The surface this binder covers on AP-4-A phosphorylase, from Planctomycetota, is a short strand flanked by loops and helices. It mixes acidic side chains and arginines with a hydrophobic patch of tryptophan, valine and leucines.

Target sequence: MATDPLWAPWRLEYIKDPDRPKQPKNAGCFLCQYRDQPEKDREHFVFWRGEASFAVLNRFPYNNGHVLIAPLAHKGDITELNDEELLECQQELRVMTGLLREILNAQGFNIGLNLGEVAGAGLPGHLHWHLVPRWSGDSNFMTVIGDVNVIPQSLIALDELIRAKLNALT

The starting binder, an antibody Fv: VH: QITLKESGPTLVKPTQTLTLTCTFSGFEVSPFSVMYSWIRQPPGKALEWLASITRFGRTYNNPSLKSRLTVTKDTSKNQVVLTMTNMDPVDTATYYCARSLGPFYGRSAFNVWGQGTLVTVSS VL: DIQMTQSPSSLSTSVGDRVTITCRASQGISEYLAWYQQKPGKAPKLLIYAASSLQSGVASRFSGSGSGTDFTFTISSLQPEDVATYFCQQSLSNPWTFGQGTKLEIK

Folding the sequences together gives this model.
């Protein structure tokens, strides 16, 4: 059984070029590209835009409902964030944790971020929190996400449900 | 639950500075960042967005007017203040205060409006 | 700036009729479009946001559709209280821009 982790193509491409500047302008950073193309939010699964941050569904999730929350600014280290960016990202994590518990019946969550390449960051120049829902017995998660690509239809449906729930909060 | 009310002068002479105050009351229950905006409507014409201020104090001004506009917020008084310099008779309009959820993601639709205040600019 | 163009500029129709108003954006705005109703001497009232989502407390005869540059607002069965001017607004980015309005009357 092939249990390799799913890798985003942009993560691999970015890692392969050790001589590139750490902060390329929009080139190679999918989060900056998504940030700058709000007319494509449905295509990119960007479902939340705040004053200093945004949220997107991970297209290559470790678990169903894997959300990424990032500052709008291209910053790779948490020490670079201002109070507005820090606070807003945490507020989005709080809202989304409750929302995903409700709509996915998640029993727990892993919340965290990888800083720098050696910590496993796929996009070290633009930090992003991972919010990963968990269920009892999902220790075999790699088997569920292996070669089966049922997630694109599931992502569209989840995006629609998240947006509906967020809009109801207005 | 949030309500908005505009206050300020209704008659201003050309070249004078207009100052309008939006007082908001009620309880904000939204988990989202809110944005307060000034929008005007000349008699019989389309609405025109002027300026906005967000929860963290970030401001956005209509580029066509941005040198004339200042928006500030006084959270202790629940007020947002618009200052518009060098008033001209073409600025005669009803001025509205409005609330939306942030500057992005469809939440910049204005879901709460004040009643509006007519400002006439004439000698 | 994203220009919003409405059609028609005015419309006269009968109670019970289906009303259709269109709005075109000068560039793609995805679904970030709102529709407002404004009666004389009153502030605008938000009816539809995100192109098709009905604002709380708004009657179900109002609906919206479209994406990208072309949007449609519909009243399924016109009621006497729907006499007003209707505006679209792009809610994608500042400067937030409005259509010129469609004046709806009953003949």
């Amino acid at each position: 059984m092939a249990t390799d982790p799913l890798w985003a193509p942009w993560r691999l491409e970015y890692i392969k070029d050790p001589d590139r500047p750490k902060q390329p302008k929009n080139a190679g950073c999918f989060l900056c590209q998504y940030r700058d193309q709000p007319e494509k939010d449905r295509e990119h699964f960007v479902f939340w835009r705040g004053e200093a941050s945004f949220a997107v569904l991970n297209r290559f999730p470790y678990n169903n409902g894997h959300v990424l929350i990032a500052p709008l600014a291209h910053k790779g280290d948490i020490t670079e964030l201002n109070d507005e960016e820090l606070l807003e990202c945490q507020q989005e994590l709080r809202v989304m944790t409750g929302l995903l518990r409700e709509i996915l019946n998640a029993q727990g969550f892993n919340i965290g971020l990888n800083l720098g390449e050696v910590a496993g960051a796929g996009l070290p120049g633009h930090l992003h929190w991972h919010l990963v829902p968990r269920w009892s017995g999902d220790s075999n998660f790699m088997t569920v996400i292996g070669d089966v690509n049922v997630i694109p239809q599931s992502l569209i449906a989840l995006d629609e449900l998240i947006r509906a729930k967020l809009n109801a909060l207005t | 639950q949030i309500t908005l009310k505009e206050s300020g002068p209704t008659l201003v002479k050309p070249t004078q500075t207009l100052t309008l105050t939006c007082t908001f009351s009620g309880f904000e229950v939204s988990p989202f960042s809110v944005m307060y905006s000034w929008i005007r409507q000349p008699p019989g014409k389309a609405l025109e967005w002027l300026a906005s201020i967000t929860r963290f104090g970030r401001t956005y001004n209509n580029p066509s007017l941005k040198s004339r506009l200042t928006v500030t917020k006084d959270t202790s008084k629940n007020q947002v203040v618009l200052t518009m310099t060098n008033m001209d008779p073409v600025d005669t309009a009803t001025y509205y205060c409005a609330r939306s959820l942030g500057p992005f993601y469809g939440r910049s639709a204005f879901n709460v409006w004040g009643q509006g205040t007519l400002v006439t600019v004439s000698s | 700036d994203i220009q919003m163009t409405q059609s028609p500029s005015s419309l006269s129709t009968s109670v019970g009729d289906r009303v259709t108003i269109t709005c075109r954006a000068s560039q793609g705005i995805s679904e970030y479009l709102a529709w407002y109703q404004q009666k004389p001497g009153k502030a605008p009232k938000l009816l539809i946001y995100a192109a098709s989502s009905l604002q709380s407390g708004v009657a179900s005869r109002f609906s919206g559709s479209g994406s990208g540059t072309d949007f449609t607002f519909t009243i399924s069965s016109l009621q006497p209280e729907d006499v007003a001017t209707y505006f679209c607004q792009q809610s994608l980015s500042n400067p937030w821009t409005f259509g010129q309005g469609t004046k709806l009357e009953i003949k």

All structures and effects on binding here are computed, not measured. Binder residues are marked VH or VL, and unmarked ones belong to the target. Numbering runs sequentially along each chain. Each round alters the parent sequence, meaning the best design so far.

Q: Is my colleague right that VH F104Y + VL E31P binds more poorly than the starting design?

A: Yes, predicted binding is far worse. In the parent sequence, VH F104 rests against R49, and VL E31 forms salt bridges with R42 and R163. The variant cannot be placed reliably. Proline removes the charge and constrains the backbone, a plausible cost, though the new tyrosine may share the blame.

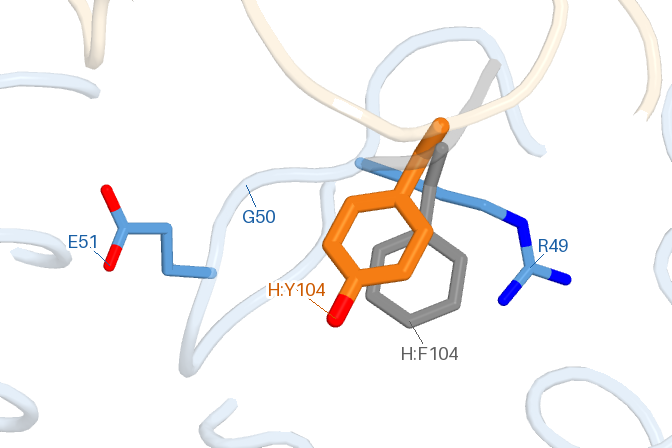
VH F104Y beside R49, G50 and E51, with the old side chain gray, the new one orange and target residues blue. Only one of the repeated predictions is pictured each time, with dashes for its possible hydrogen bonds; only those that persist from model to model count as bonds in the text.

Q: Is binding enhanced by VH R58H + VH F104I?

A: Yes, it is predicted to be enhanced, and both changes enter the parent sequence. VH R58 made salt bridges with E51 and E84, and the shorter histidine hydrogen-bonds to both. VH I104 gives up the contact with R49, while VH Y105 leaves W48. These contacts do not readily explain the gain.

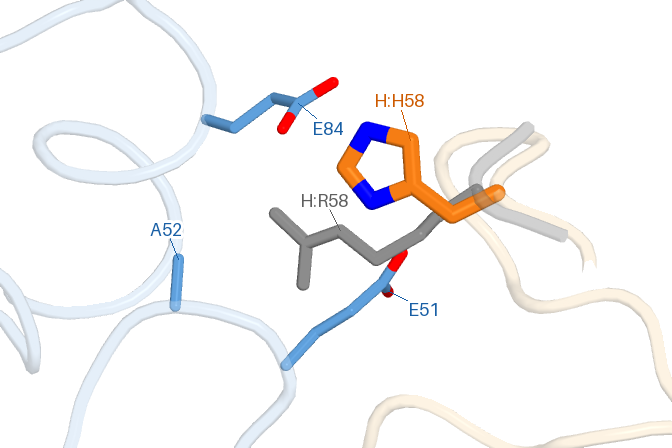
VH R58H with E51, A52 and E84.

Q: Give me a call on VL S30K + VL Y32L: keep, cut, or indifferent?

A: Cut; modelled binding worsens sharply. VL S30 hydrogen-bonded to the backbone of E39, and VL Y32 to D41. No dependable pose emerges for the variant, but removing both hydroxyls may loosen the hold on this acidic stretch.

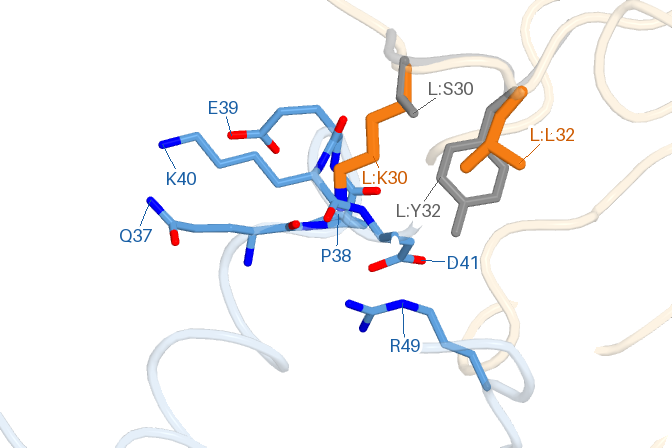
VL S30K + VL Y32L laid onto the parent pose, near P38, E39 and D41.

Q: My colleague expects VH F56Y + VL S30N to weaken binding. Do you agree?

A: Yes, the prediction is much poorer. VH F56 lay against E51, E84, L87 and E88, where an added hydroxyl might not fit, and asparagine might disturb the bond from VL S30 to E39. Both ideas are tentative, since the variant's placement is uncertain.

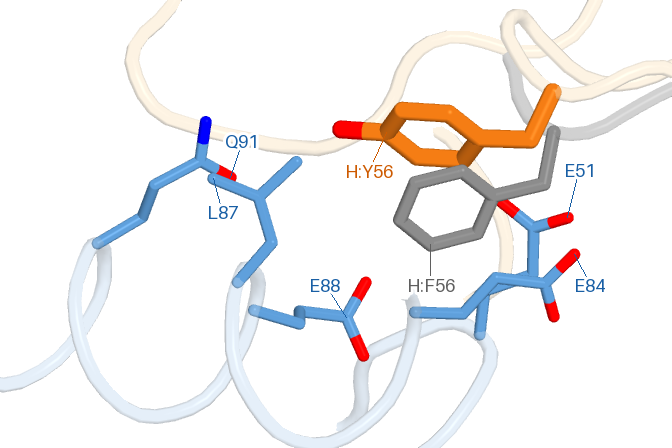
VH F56Y laid onto the parent pose, among E51, E84, L87 and E88.

Q: Does VH T54V + VH G102P enhance binding?

A: No, computed binding is diminished. Valine at VH 54 still touches E51 but lacks the hydroxyl that hydrogen-bonded to it. VH 102, previously without a stable contact, only grazes E51 as proline. The binder shifts and VH H58 loses its bond to E84, so lost polar contacts may account for the decline.

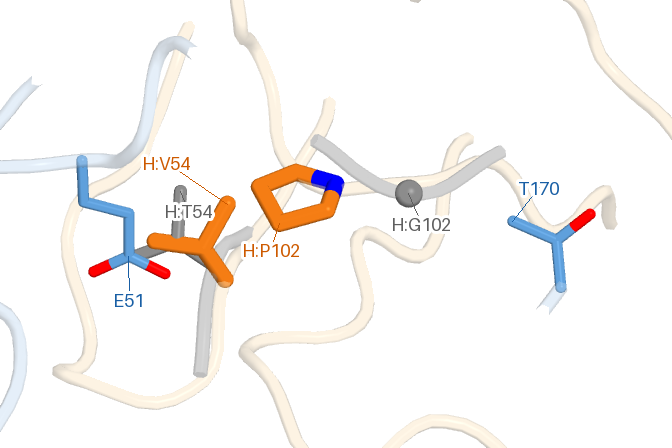
VH T54V + VH G102P with E51 and T170.

Q: Keep, cut, or indifferent on VH M35R + VH L101V?

A: Keep; predicted binding improves, making this the parent sequence. VH M35 had no consistent partner, whereas arginine forms a salt bridge with E51. The smaller VH V101 only brushes T170, where leucine had packed. The pose adjusts, bringing VH P103 against L166 and VH I104 against R49, while E51 loses its bond to VH T54 and its packing with VH F56. The new charge pair is an appealing explanation, but valine may contribute too.

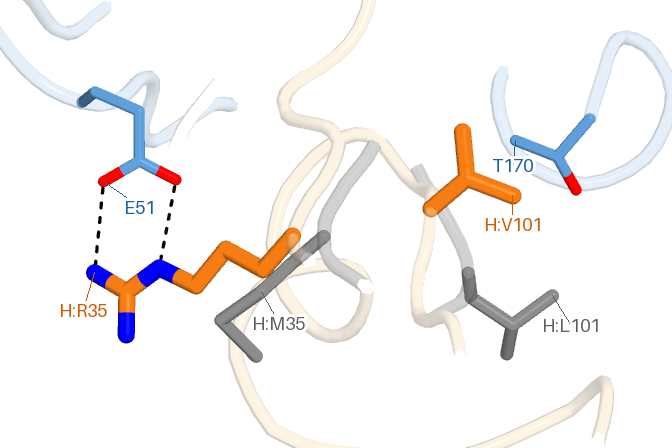
VH M35R + VH L101V with E51 and T170.

Q: Is it true, as my colleague thinks, that VH R35K + VH I104D binds less well than the parent sequence?

A: Yes, it is predicted to bind less well. Lysine keeps the charge but loses the salt bridge to E51, perhaps for want of arginine's reach. VH I104 lay against F47, W48 and R49; aspartate retains only R49 and brings negative charge near D41. The bridge from VL E31 to R163 also disappears.

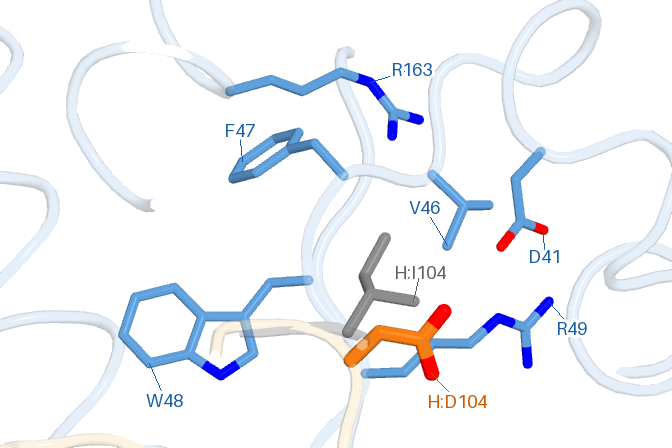
VH I104D with D41, F47, W48 and R49.

Q: Is binding enhanced by VH T54H + VH P103W?

A: No, it is greatly diminished in the model. Histidine stays against E51 and adds a hydrogen bond to E84. Tryptophan keeps proline's contacts with W48, R49 and L166 and also reaches F47, N167 and T170. Those gains do not explain the result, although the extra bulk may unsettle the other chain: VL Y32 stops packing against D41, and VL L92 leaves E39.

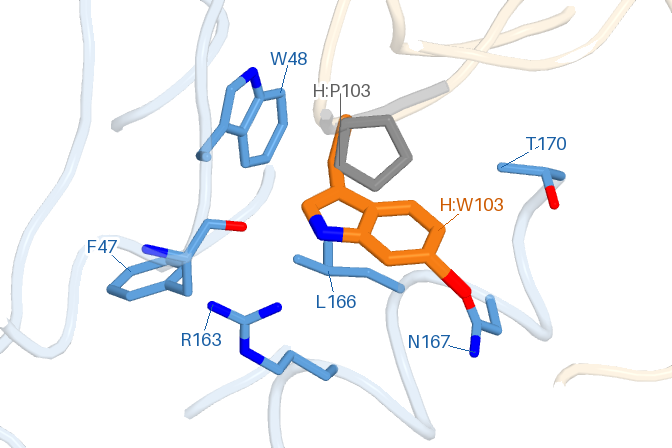
VH P103W among F47, W48, L166, N167 and T170.

Q: What is your call on VH F32Y + VH H58Y: keep, cut, or indifferent?

A: Cut; expected binding falls steeply. VH F32 nestled among W48, L166, L169 and T170, while tyrosine touches only V95 and L169, suggesting that its hydroxyl suits this greasy patch poorly. At VH 58, the other tyrosine leans on E84 without histidine's hydrogen bond. Either loss could matter.

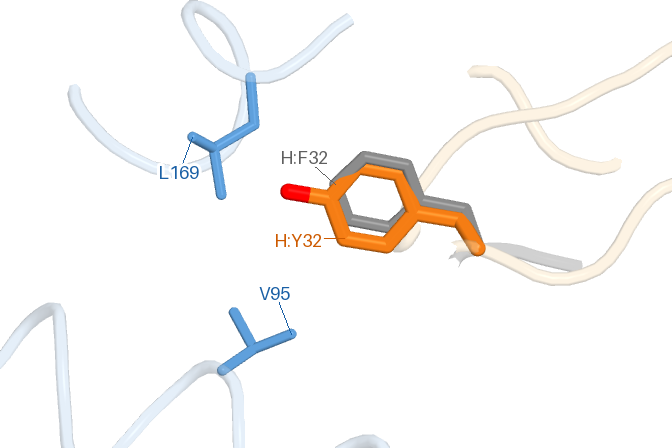
VH F32Y with V95 and L169, the old binder laid onto the new pose.

Q: My colleague suspects that VH R35E + VH G102Y binds more poorly. Your opinion?

A: Your colleague matches the prediction, which is far worse. The salt bridge from VH 35 to E51 is gone, as one would expect when arginine becomes an acid. VH G102 had only skimmed T170, and tyrosine now lies against G50 and E51. The binder moves, drawing VH P103 away from W48 and L166, and VH I104 away from R49.

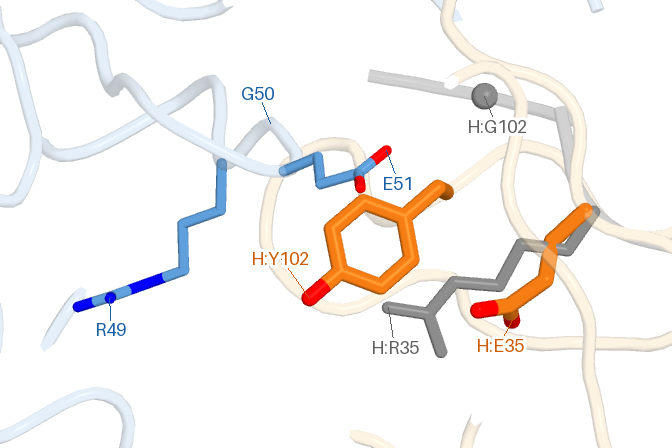
VH R35E + VH G102Y with R49, G50 and E51, the old binder laid onto the new pose.

Q: Does VH R35K + VL L92D enhance binding?

A: No, predicted binding is heavily diminished. In the parent sequence, VH R35 pairs with E51 and VL L92 covers P38 and E39. The variant yields no trustworthy arrangement, but lysine may again miss E51, and aspartate could repel E39.

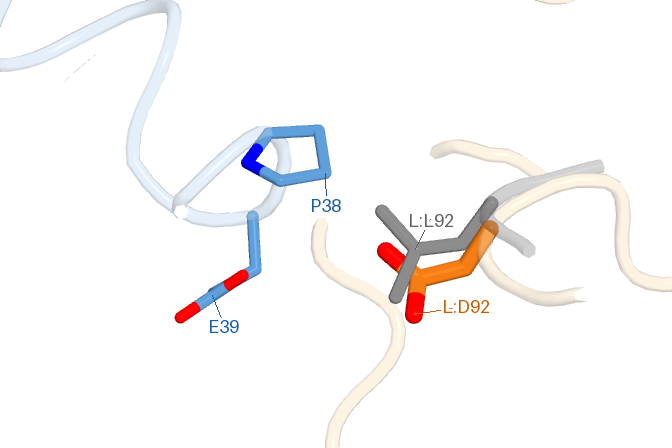
VL L92D laid onto the parent pose, beside P38 and E39.

Q: Keep, cut, or indifferent on VH P31Q + VH P103M?

A: Cut; computed binding worsens. VH 31 touches V95 either way. Methionine at VH 103 preserves the backbone hydrogen bond to R49 but loses proline's packing against W48 and L166, where a compact ring may sit better. VL E31 also loses R163, and new contacts, including VH S33 with E88, apparently do not compensate.

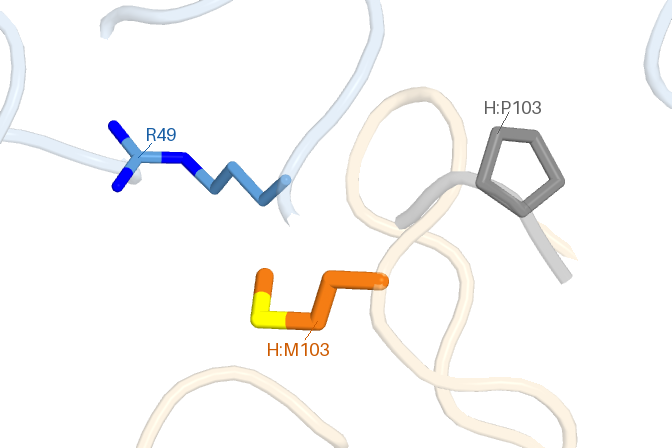
VH P103M with R49, the old binder laid onto the new pose.

Q: Is my colleague right to expect weaker binding from VH S33P + VL Y32F?

A: Yes, modelled binding is weaker. Proline at VH 33 keeps the contact with E51 and adds G50. Phenylalanine at VL 32 cannot make tyrosine's hydrogen bond to D41 and rests on P38 instead, while VL E31 parts from R163. The missing hydroxyl is a reasonable suspect, though it is not tested alone.

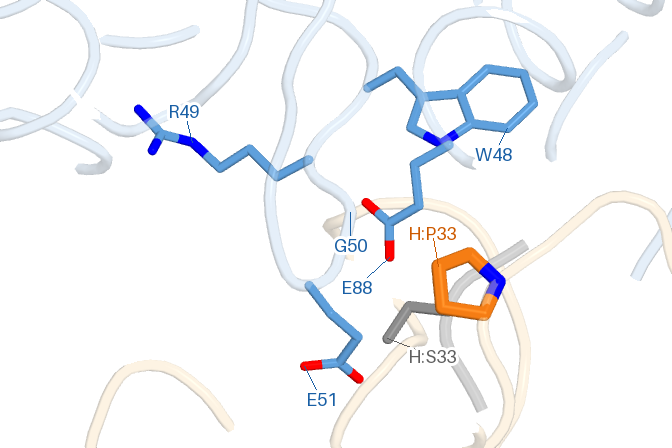
VH S33P with G50, E51 and nearby target residues.

Q: Is binding enhanced by VH E28R + VH Y105G?

A: Yes, predicted binding is enhanced, and both changes are kept. VH Y105 had no lasting contact in the parent sequence, but glycine makes a backbone-to-backbone hydrogen bond with R49, perhaps because it lets the loop approach the strand. VH R55 gains a salt bridge to E88 and VH F56 settles against E51 and E88, while VH I104 leaves R49. VH 28 has no regular contact before or after, though its charge reversal could act at a distance.

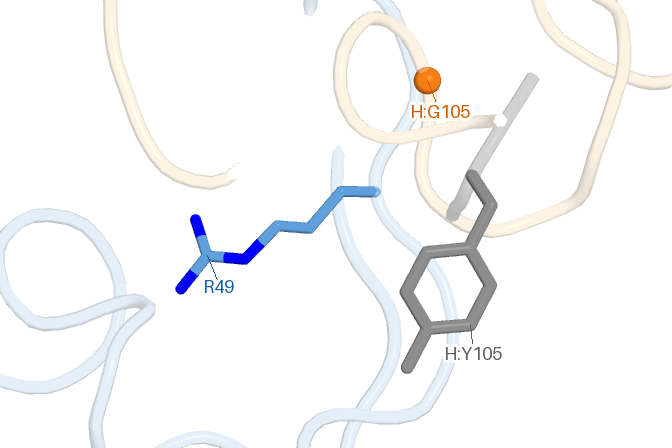
VH Y105G with R49, the old binder laid onto the new pose.

That variant is the best of the series and is predicted to bind far better than the start. It carries VH E28R + VH M35R + VH R58H + VH L101V + VH F104I + VH Y105G, with VL unchanged.

Its sequence: VH: QITLKESGPTLVKPTQTLTLTCTFSGFRVSPFSVRYSWIRQPPGKALEWLASITRFGHTYNNPSLKSRLTVTKDTSKNQVVLTMTNMDPVDTATYYCARSVGPIGGRSAFNVWGQGTLVTVSS VL: DIQMTQSPSSLSTSVGDRVTITCRASQGISEYLAWYQQKPGKAPKLLIYAASSLQSGVASRFSGSGSGTDFTFTISSLQPEDVATYFCQQSLSNPWTFGQGTKLEIK

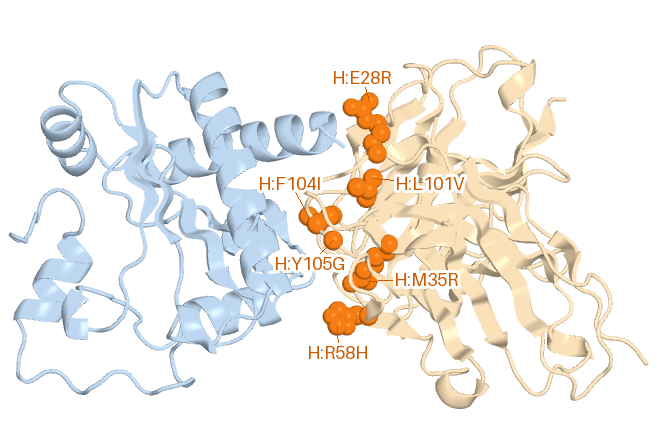
The whole final complex, with the target pale blue, the binder pale orange and side chains that differ from the start as orange spheres.

So what does this target want? Around E51, E84 and E88, the predictions favor positive charges and hydrogen-bonding groups: arginine at VH 35 and VH 55, serine at VH 33, threonine at VH 54 and histidine at VH 58. They favor phenylalanine at VH 56 beside L87, and at VH 32 against W48, L166 and L169. Along the strand, they favor compact VH P103 and VH G105, whose backbones bond to R49.

On the other chain, the favored set is acidic VL E31 for R42 and R163, the hydroxyl of VL Y32 for D41, and small VL S30 and hydrophobic VL L92 beside E39. Because the changes come in pairs, the cautions are inferences: avoid lysine or an acid at VH 35, acids facing E39 or D41, added bulk at VH 102 or VH 103, and tyrosine in place of the interface phenylalanines.